The target is a GFA family protein from Sphingomonas.

Target sequence: MTGGSCHCGTVRFTVPAPPVEVTECHCSICTKLGSLCCYYPPDQFAITQGEAELSIYQWGDRLLDFRFCSRCSAMIGWRIHPGLEEECYPGRVGAKVGVNARLIDGIDARTLPRRVIDGPPD

Starting antibody Fv, numbered sequentially along each chain: VH: EVQLLESGGGLVQPGGSLRLSCAASGFNFKRYAMSWVRQAPGKGLEWVSAISGLSGKIYYADSVKGRFTISRDNSKNTLYLQMNSLRAEDTAVYYCAKERKFSGTPTFWGQGTLVTVSS VL: DIVMTQSPDSLAVSLGERATINCKSSQSLYDDWLELNLLAWYQQKPGQPPKLLIYWASTRESGVPDRFSGSGSGTDFTLTISSLQAEDVAVYYCQQALKKPYTFGQGTKVEIK

Predicted complex (target, then binder):
């Protein structure tokens, strides 16, 4: 298990292992965030502290919750908005959460192999 | 169960106008992108226009841009297509379709409404 | 625009035999965020609207019989009906859902021999 946190330490999370690559997404929101993403199955990502302190941002058709620390504004990641999982990933096959790799302990996300994608449409 | 019911088709002269409606039920209409796809008699399928759910972003095929206007009324669960400056090549059955999330794949189609443009 | 080309234009198959329809796109249909090929297959019977059979190249829509399967990636895709039934007589269309304008193949008519 590998940990991660926002800047102020209010929000903490775990992933099964550090990523071996990061994704630079060029969709409209990720471009503004400047995030370097990695992905995990939803059942393998856990907020271990500060879940009640998350702020939620939605854009477009509001299918994704972008989650931020409400204190320091660090972007934690995104998830399918609760209740929409089956519609977005029928049978939950291939379902994933996005995690800001910059927040993962023990790595420098800037030094990992980088995949560039256009990302989902607005 | 999902239902889409188109109406407003009919016979019109070239240069004329029609307004198509699509009444939707059985799903949370405002959260889904919707589209119009047409099929000329004896021909294949042609995507015409789409409108996103909550954000209201609008897209047109080049063949109809400037002449057709897609809109929706989320309070009435209704999709519209205003067709102006109609041409003979616009003659088709017009289908209303509900799109899959994250992609432009129609998952459910209405029965269609026939538009005939002839002099 | 992405051009979708189906082959053959028509196909006659004996009951219980395999029917195979090919679809080729002018550019790759792979979406790098979804990590899926955005190709769909539709069945259209006379006087009826199209019905979704397969999406993401190989995933069956709910309620679609197991005899329908999709395969392929990139630019080359196949719809297979493993054992043709009388109710499968229809026109079949492929469609790309990667880039607007979304485009369809010209259709393949399947008949009983």
């Amino acid at each position: 298990m590998t940990g991660g946190s926002c800047h102020c330490g209010t929000v903490r999370f775990t992933v099964p292992a550090p990523p071996v690559e990061v994704t630079e997404c060029h969709c409209s929101i990720c471009t503004k965030l400047g995030s370097l993403c990695c992905y995990y199955p939803p059942d393998q990502f856990a907020i271990t502290q500060g879940e009640a302190e998350l702020s939620i941002y939605q854009w477009g058709d509001r299918l994704l919750d972008f989650r931020f620390c409400s204190r320091c504004s660090a972007m934690i990641g995104w998830r399918i908005h609760p209740g929409l999982e089956e519609e977005c990933y029928p049978g939950r096959v291939g379902a994933k959460v996005g995690v800001n790799a910059r927040l993962i302990d023990g790595i420098d996300a800037r030094t990992l192999p980088r995949r560039v994608i256009d990302g989902p449409p607005d | 169960e999902v239902q889409l019911l188109e109406s407003g088709g009919g016979l019109v002269q070239p240069g004329g106008s029609l307004r198509l409606s699509c009444a939707a039920s059985g799903f949370n209409f405002k959260r889904y992108a919707m589209s119009w796809v047409r099929q000329a008699p004896g021909k294949g399928l042609e995507w015409v226009s789409a409108i996103s759910g909550l954000s209201g972003k609008i897209y047109y095929a080049d063949s109809v841009k400037g002449r057709f206007t897609i809109s929706r009324d989320n309070s009435k669960n209704t999709l519209y297509l205003q067709m102006n400056s109609l041409r003979a090549e616009d003659t088709a059955v017009y289908y209303c379709a509900k799109e899959r999330k994250f992609s432009g794949t129609p998952t459910f189609w209405g029965q269609g409404t026939l538009v005939t443009v002839s002099s | 625009d992405i051009v979708m080309t189906q082959s053959p234009d028509s196909l006659a198959v004996s009951l219980g035999e395999r029917a195979t329809i090919n679809c080729k796109s002018s550019q790759s249909l792979y979406d790098d965020w979804l990590e899926l090929n955005l190709l769909a297959w539709y069945q259209q019977k006379p006087g009826q609207p199209p019905k979704l059979l397969i999406y993401w190249a190989s995933t069956r829509e709910s309620g679609v019989p197991d005899r329908f399967s999709g395969s392929g990636s990139g630019t080359d895709f196949t719809l297979t009906i493993s054992s043709l039934q009388a109710e499968d007589v229809a026109v079949y269309y492929c469609q790309q859902a990667l880039k607007k304008p979304y485009t369809f193949g010209q259709g393949t008519k399947v008949e009983i021999k």

All structures and binding changes here come from computed predictions, not measurements.

## Candidate 1

The first candidate combined heavy-chain Arg31Leu with light-chain Asp32Ile. Arg31 had grazed target Asp61, Arg62, His81 and Leu84, while Asp32 made a backbone hydrogen bond to target Arg115 and lay against Ile117.

For binding, the pair was predicted to be detrimental, so the starting design remained the incumbent. No reliable pose emerged. Removing an acid beside target Arg115 may have contributed.

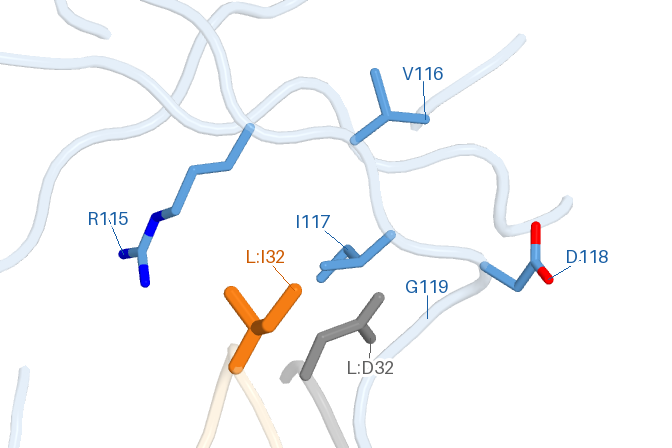
Light-chain Asp32Ile near target Arg115 and Ile117, with the old side chain gray, the new one orange and target residues blue. The close-ups each come from a single predicted structure, whose polar contacts are dashed; a bond that most other predictions lack is treated as absent in the text.

## Candidate 2

Heavy-chain Arg31Thr changed the same loosely engaged position, and light-chain Glu35Ser replaced a salt-bridge partner of target Arg115.

This variant behaved as a compromised binder in the prediction and was dropped. Thr31 found no lasting contact, and Ser35 only brushed target Lys96. Light-chain Asp32 took up a salt bridge with Arg115, but that apparently did not compensate for two shorter side chains.

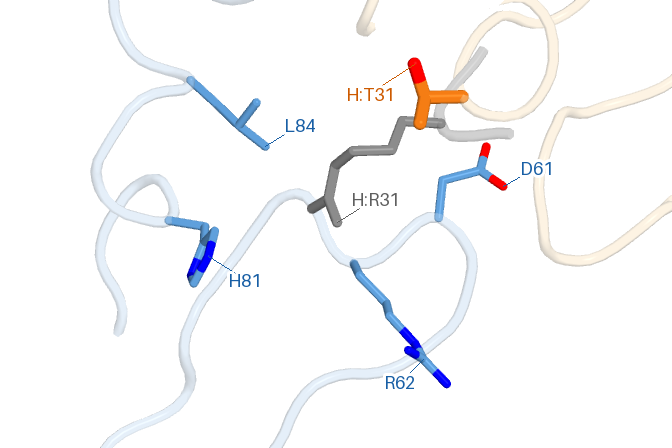
Heavy-chain Arg31Thr beside target Asp61, Arg62, His81 and Leu84.

## Candidate 3

Next came heavy-chain Gly53His and light-chain Tyr55Lys. Gly53, in CDR-H2, had a backbone hydrogen bond to target Asp61. Tyr55, a framework residue, just reached target Pro90.

The modelled grip was far looser, and the incumbent stayed. The variant could not be placed confidently, but histidine may have crowded a spot where glycine let the backbone approach closely.

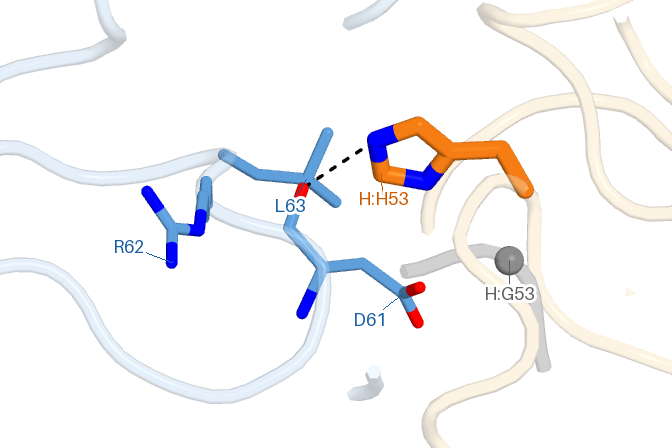
Heavy-chain Gly53His with target Asp61, Arg62 and Leu63.

## Candidate 4

Heavy-chain Gly53Asp and Leu54Ile changed neighbors that both made backbone hydrogen bonds to target Asp61. Leu54 also rested on Asp61 and Arg62.

The target was expected to be bound far worse than by the incumbent, so neither edit was kept. With no dependable pose, I can only suspect charge repulsion from target Asp61, or an awkward fit for the beta-branched isoleucine.

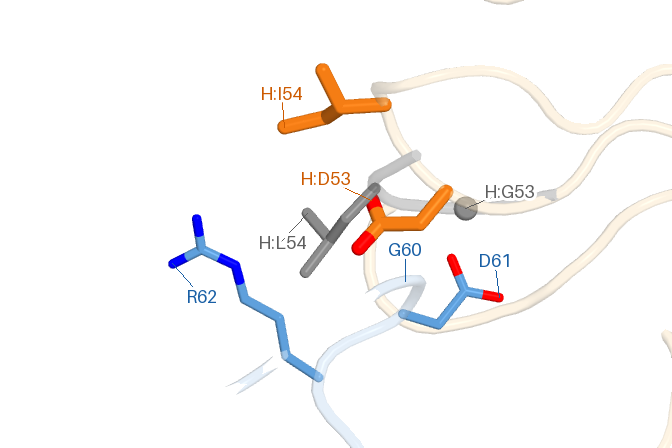
Heavy-chain Gly53Asp and Leu54Ile, overlaid on the earlier pose, near target Gly60, Asp61 and Arg62.

## Candidate 5

Heavy-chain Arg31Tyr was paired with heavy-chain Ser52Ala. Both old residues sat lightly against the target's Asp61 region.

The variant was a far worse predicted binder and was discarded. Its pose was uncertain, and the faint original contacts did not explain so large a drop.

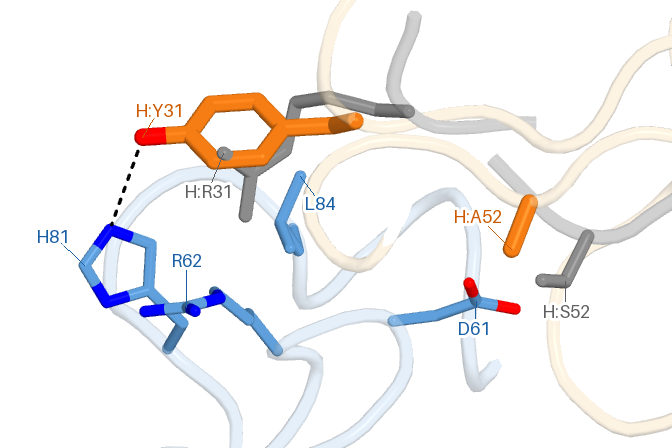
Heavy-chain Arg31Tyr and Ser52Ala near target Asp61, Arg62, His81 and Leu84.

## Candidate 6

Heavy-chain Arg31Tyr returned, this time with heavy-chain Lys101Pro and light-chain Thr59Asn. Lys101, in CDR-H3, had lain across target Leu63, Glu87 and Cys88, while Thr59 had no consistent contact.

These edits were predicted to be highly beneficial, and all three entered the new incumbent. Tyr31 settled against target Arg62, Leu63, His81 and Leu84. Pro101 retained Glu87 and Cys88, and Asn59 grazed target Val93. Heavy-chain Ser52 gained a hydrogen bond to target Asp61, and heavy-chain Tyr32 lost its bond to Glu87. New salt bridges joined heavy-chain Lys98 to target Glu87 and light-chain Glu35 to target Lys96.

The ring at 31 plausibly filled a partly hydrophobic patch, and proline may have stiffened CDR-H3. Still, Tyr31 had also appeared in candidate 5, so the accompanying edits mattered.

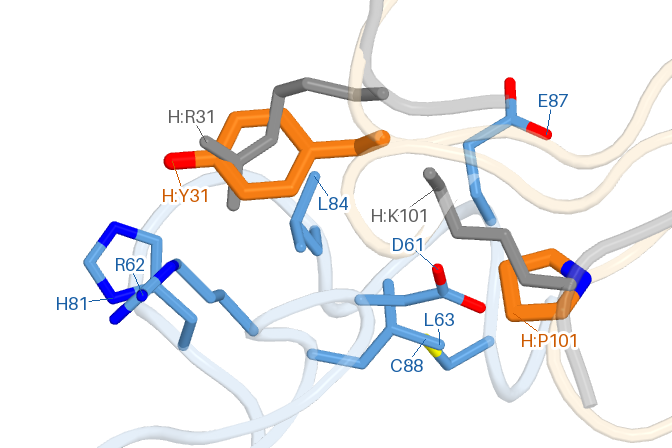
Heavy-chain Arg31Tyr and Lys101Pro among target Arg62, Leu63, His81, Leu84, Glu87 and Cys88.

## Candidate 7

Heavy-chain Ser52Ala removed the hydroxyl now bonded to target Asp61. Light-chain Asp32Val replaced the acid beside target Arg115 and Ile117.

In the prediction, this was a badly compromised binder, and it was set aside. No trustworthy pose resulted. Both edits put a nonpolar group beside a target charge, and each echoed an earlier setback.

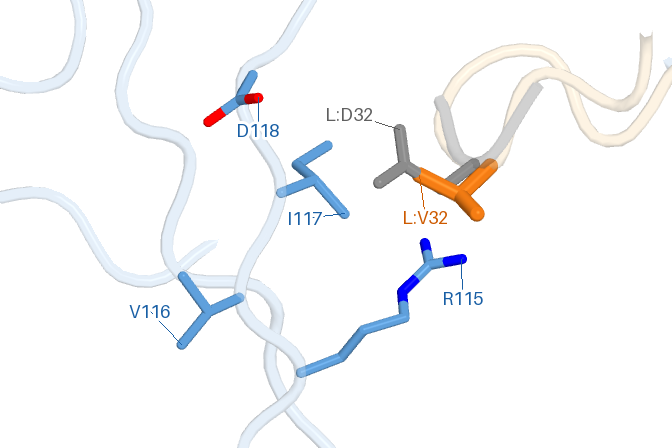
Light-chain Asp32Val beside target Arg115 through Asp118.

## Candidate 8

This candidate carried heavy-chain Leu54Pro, Ser55Thr and Arg100Lys. Leu54 and Ser55 had hydrogen-bonded to target Asp61, with Ser55 also against Gly60. Arg100 had leaned on target Pro90.

The computed grip was much looser, leaving the incumbent in place. The pose was unresolved, although proline lacks a backbone NH and could have disrupted how CDR-H2 held Asp61.

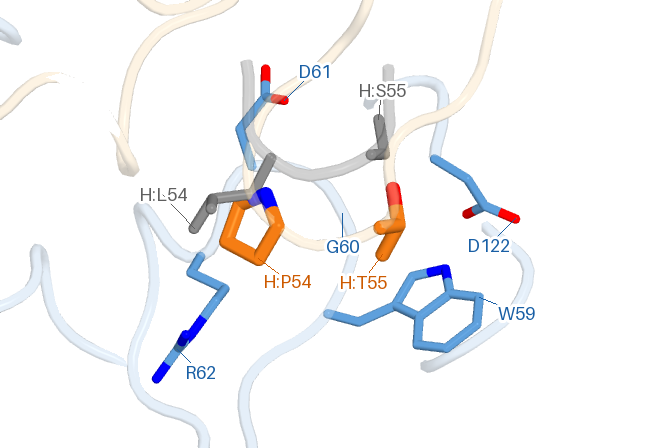
Heavy-chain Leu54Pro and Ser55Thr near target Trp59 through Arg62, and Asp122.

## Candidate 9

Heavy-chain Ser52Arg and Leu54Trp enlarged two residues that hydrogen-bonded to target Asp61, the leucine through its backbone.

The target was predicted to be bound better, and this became the incumbent. Arg52 formed a salt bridge with Asp61 and a hydrogen bond to the backbone of target Asp122. Trp54 covered Asp61 and Arg62, and heavy-chain Tyr31 gained a hydrogen bond to target His81. The backbone bonds from heavy-chain positions 53 and 54 disappeared, so charge pairing and broader packing probably outweighed them.

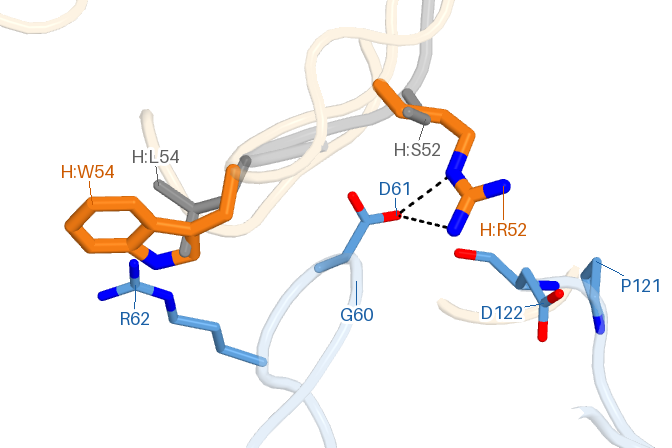
Heavy-chain Ser52Arg and Leu54Trp with target Asp61, Arg62, Pro121 and Asp122.

## Candidate 10

The edits were heavy-chain Tyr32Phe and Phe102Leu. Tyr32 had rested on target Leu84 and Glu87, and Phe102 on target Leu63, Leu64, Ile80 and Cys88.

The variant was a better predicted binder and took over as incumbent. Phe32 kept the same neighbors, suggesting the hydroxyl had become dispensable. Leu102 held Leu63 and Cys88, gave up Leu64 and Ile80, and reached target Tyr89. It may have fitted more comfortably, though the contacts alone did not explain the gain.

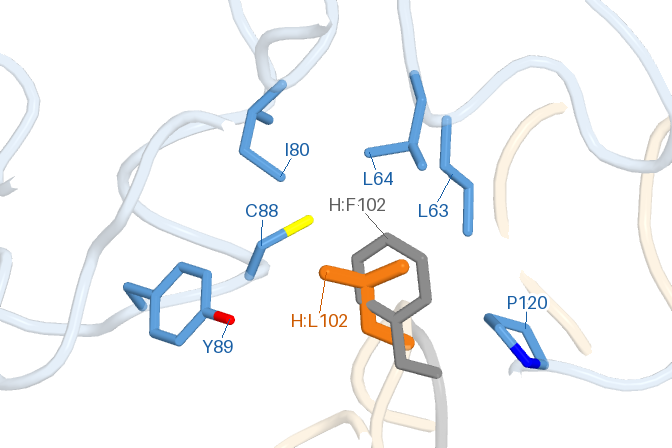
Heavy-chain Phe102Leu among target Leu63, Leu64, Ile80, Cys88 and Tyr89.

## Candidate 11

Heavy-chain Leu102Glu put an acid at that hydrophobic contact. Light-chain Glu35Pro replaced the residue salt-bridged to target Lys96 and Arg115.

The pair was computed to be strongly detrimental and was not retained. Neither new residue kept steady contact with the target. Losing nonpolar packing and charge pairing together was the likely cause.

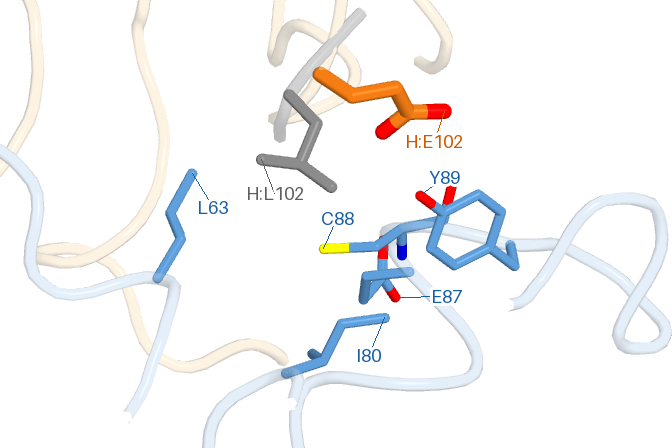
Heavy-chain Leu102Glu near target Leu63, Ile80, Glu87, Cys88 and Tyr89.

## Candidate 12

Heavy-chain Arg52Leu and Gly53Ile came with light-chain Asp32Phe. Arg52 had linked target Asp61 and Asp122, Gly53 now only skimmed Asp61, and Asp32 still met target Arg115 and Ile117.

The modelled variant was a severely compromised binder, so the incumbent stood. Phe32 preserved the old contacts, and Ile53 added a backbone bond to Asp61 and packing on Asp61 and Leu63. However, Leu52 lost the polar links, and heavy-chain Tyr31 lost target Arg62, Leu63 and its His81 hydrogen bond. Those losses probably dominated.

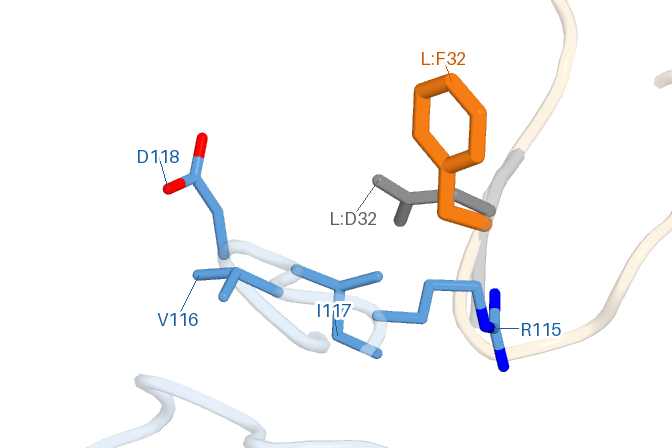
Light-chain Asp32Phe alongside target Arg115 through Asp118.

## Candidate 13

Heavy-chain Tyr31Gln and Arg52Lys changed residues contacting target His81 and Asp61, respectively. Light-chain Trp33Val replaced a CDR-L1 ring spanning target Leu64, Trp78, Ile117, Gly119 and Pro120.

The predicted grip was far looser, and the edits were dropped. Gln31 bonded to Asp61's backbone but packed only on Leu84. Lys52, though still positive, made no salt bridge. Val33 kept a backbone bond to target Lys96 but lost Leu64, Trp78 and Ile117. Side-chain size and shape seemed to matter, although no single edit could be blamed.

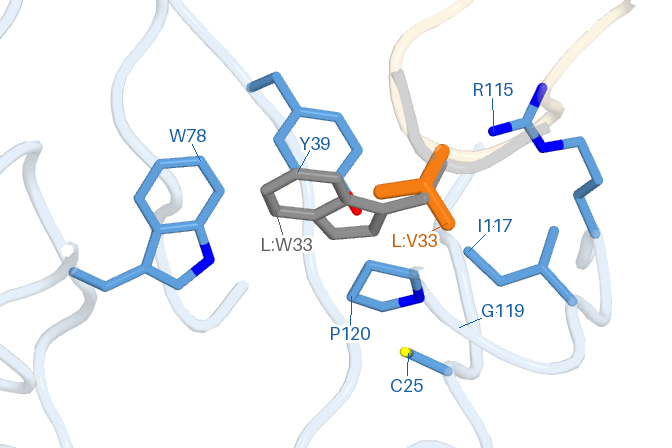
Light-chain Trp33Val near target Trp78, Ile117, Gly119 and Pro120.

## Candidate 14

Light-chain Asp32Phe, at the contact with target Arg115 and Ile117, was combined with light-chain Leu34Arg. Leu34 had lightly touched target Tyr89 and Lys96.

The target was expected to be bound worse, and the incumbent was kept. Phe32 retained the backbone bond but lost Ile117, Arg34 merely brushed target Lys96 and Pro121, and light-chain Glu35 lost its Lys96 salt bridge. Making CDR-L1 more positive probably suited this basic patch poorly.

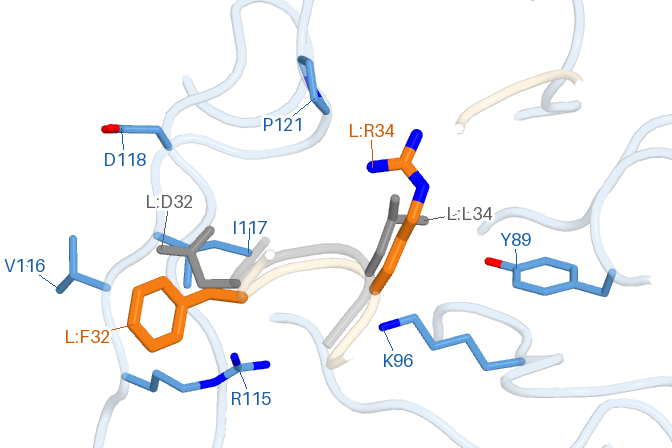
Light-chain Asp32Phe and Leu34Arg near target Tyr89, Lys96, Arg115 and Ile117.

## What this target wants

Candidate 10 was the overall best, predicted to bind far better than the start. It carried heavy-chain Arg31Tyr, Tyr32Phe, Ser52Arg, Leu54Trp, Lys101Pro and Phe102Leu, plus light-chain Thr59Asn.

Final sequence: VH: EVQLLESGGGLVQPGGSLRLSCAASGFNFKYFAMSWVRQAPGKGLEWVSAIRGWSGKIYYADSVKGRFTISRDNSKNTLYLQMNSLRAEDTAVYYCAKERPLSGTPTFWGQGTLVTVSS VL: DIVMTQSPDSLAVSLGERATINCKSSQSLYDDWLELNLLAWYQQKPGQPPKLLIYWASNRESGVPDRFSGSGSGTDFTLTISSLQAEDVAVYYCQQALKKPYTFGQGTKVEIK

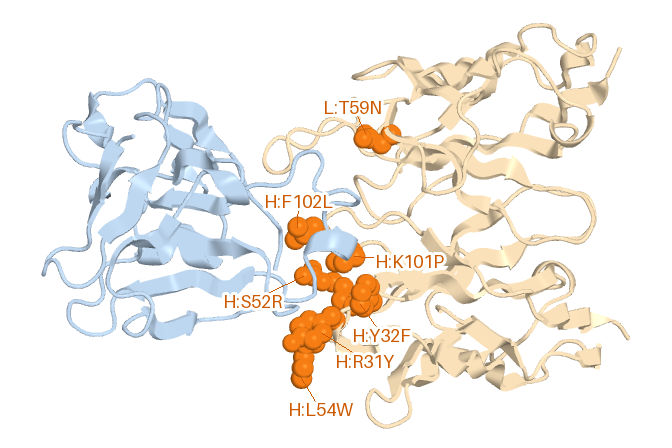
The final complex, with the target pale blue, the binder pale orange and side chains differing from the start as orange spheres.

Since edits always came in groups, individual preferences remain inferences. Around target Asp61, the predictions favor heavy-chain Arg52 for charge pairing, Gly53 for close approach, Trp54 for packing and Ser55 for hydrogen bonding. Across target Leu63, Leu84 and the Glu87–Cys88 helix, they favor aromatic rings at heavy-chain 31 and 32 and nonpolar Pro101 and Leu102, with Lys98 pairing with Glu87.

On the light chain, they favor bulky Trp33 against target Trp78 and Ile117, flanked by acidic Asp32 and Glu35 near target Arg115 and Lys96. Tyr55 and Trp56 cover target Pro90.

The predictions argue against removing those light-chain acids, shrinking light-chain Trp33, adding a side chain at heavy-chain 53, putting a nonpolar residue at heavy-chain 52, or placing an acid at heavy-chain 102.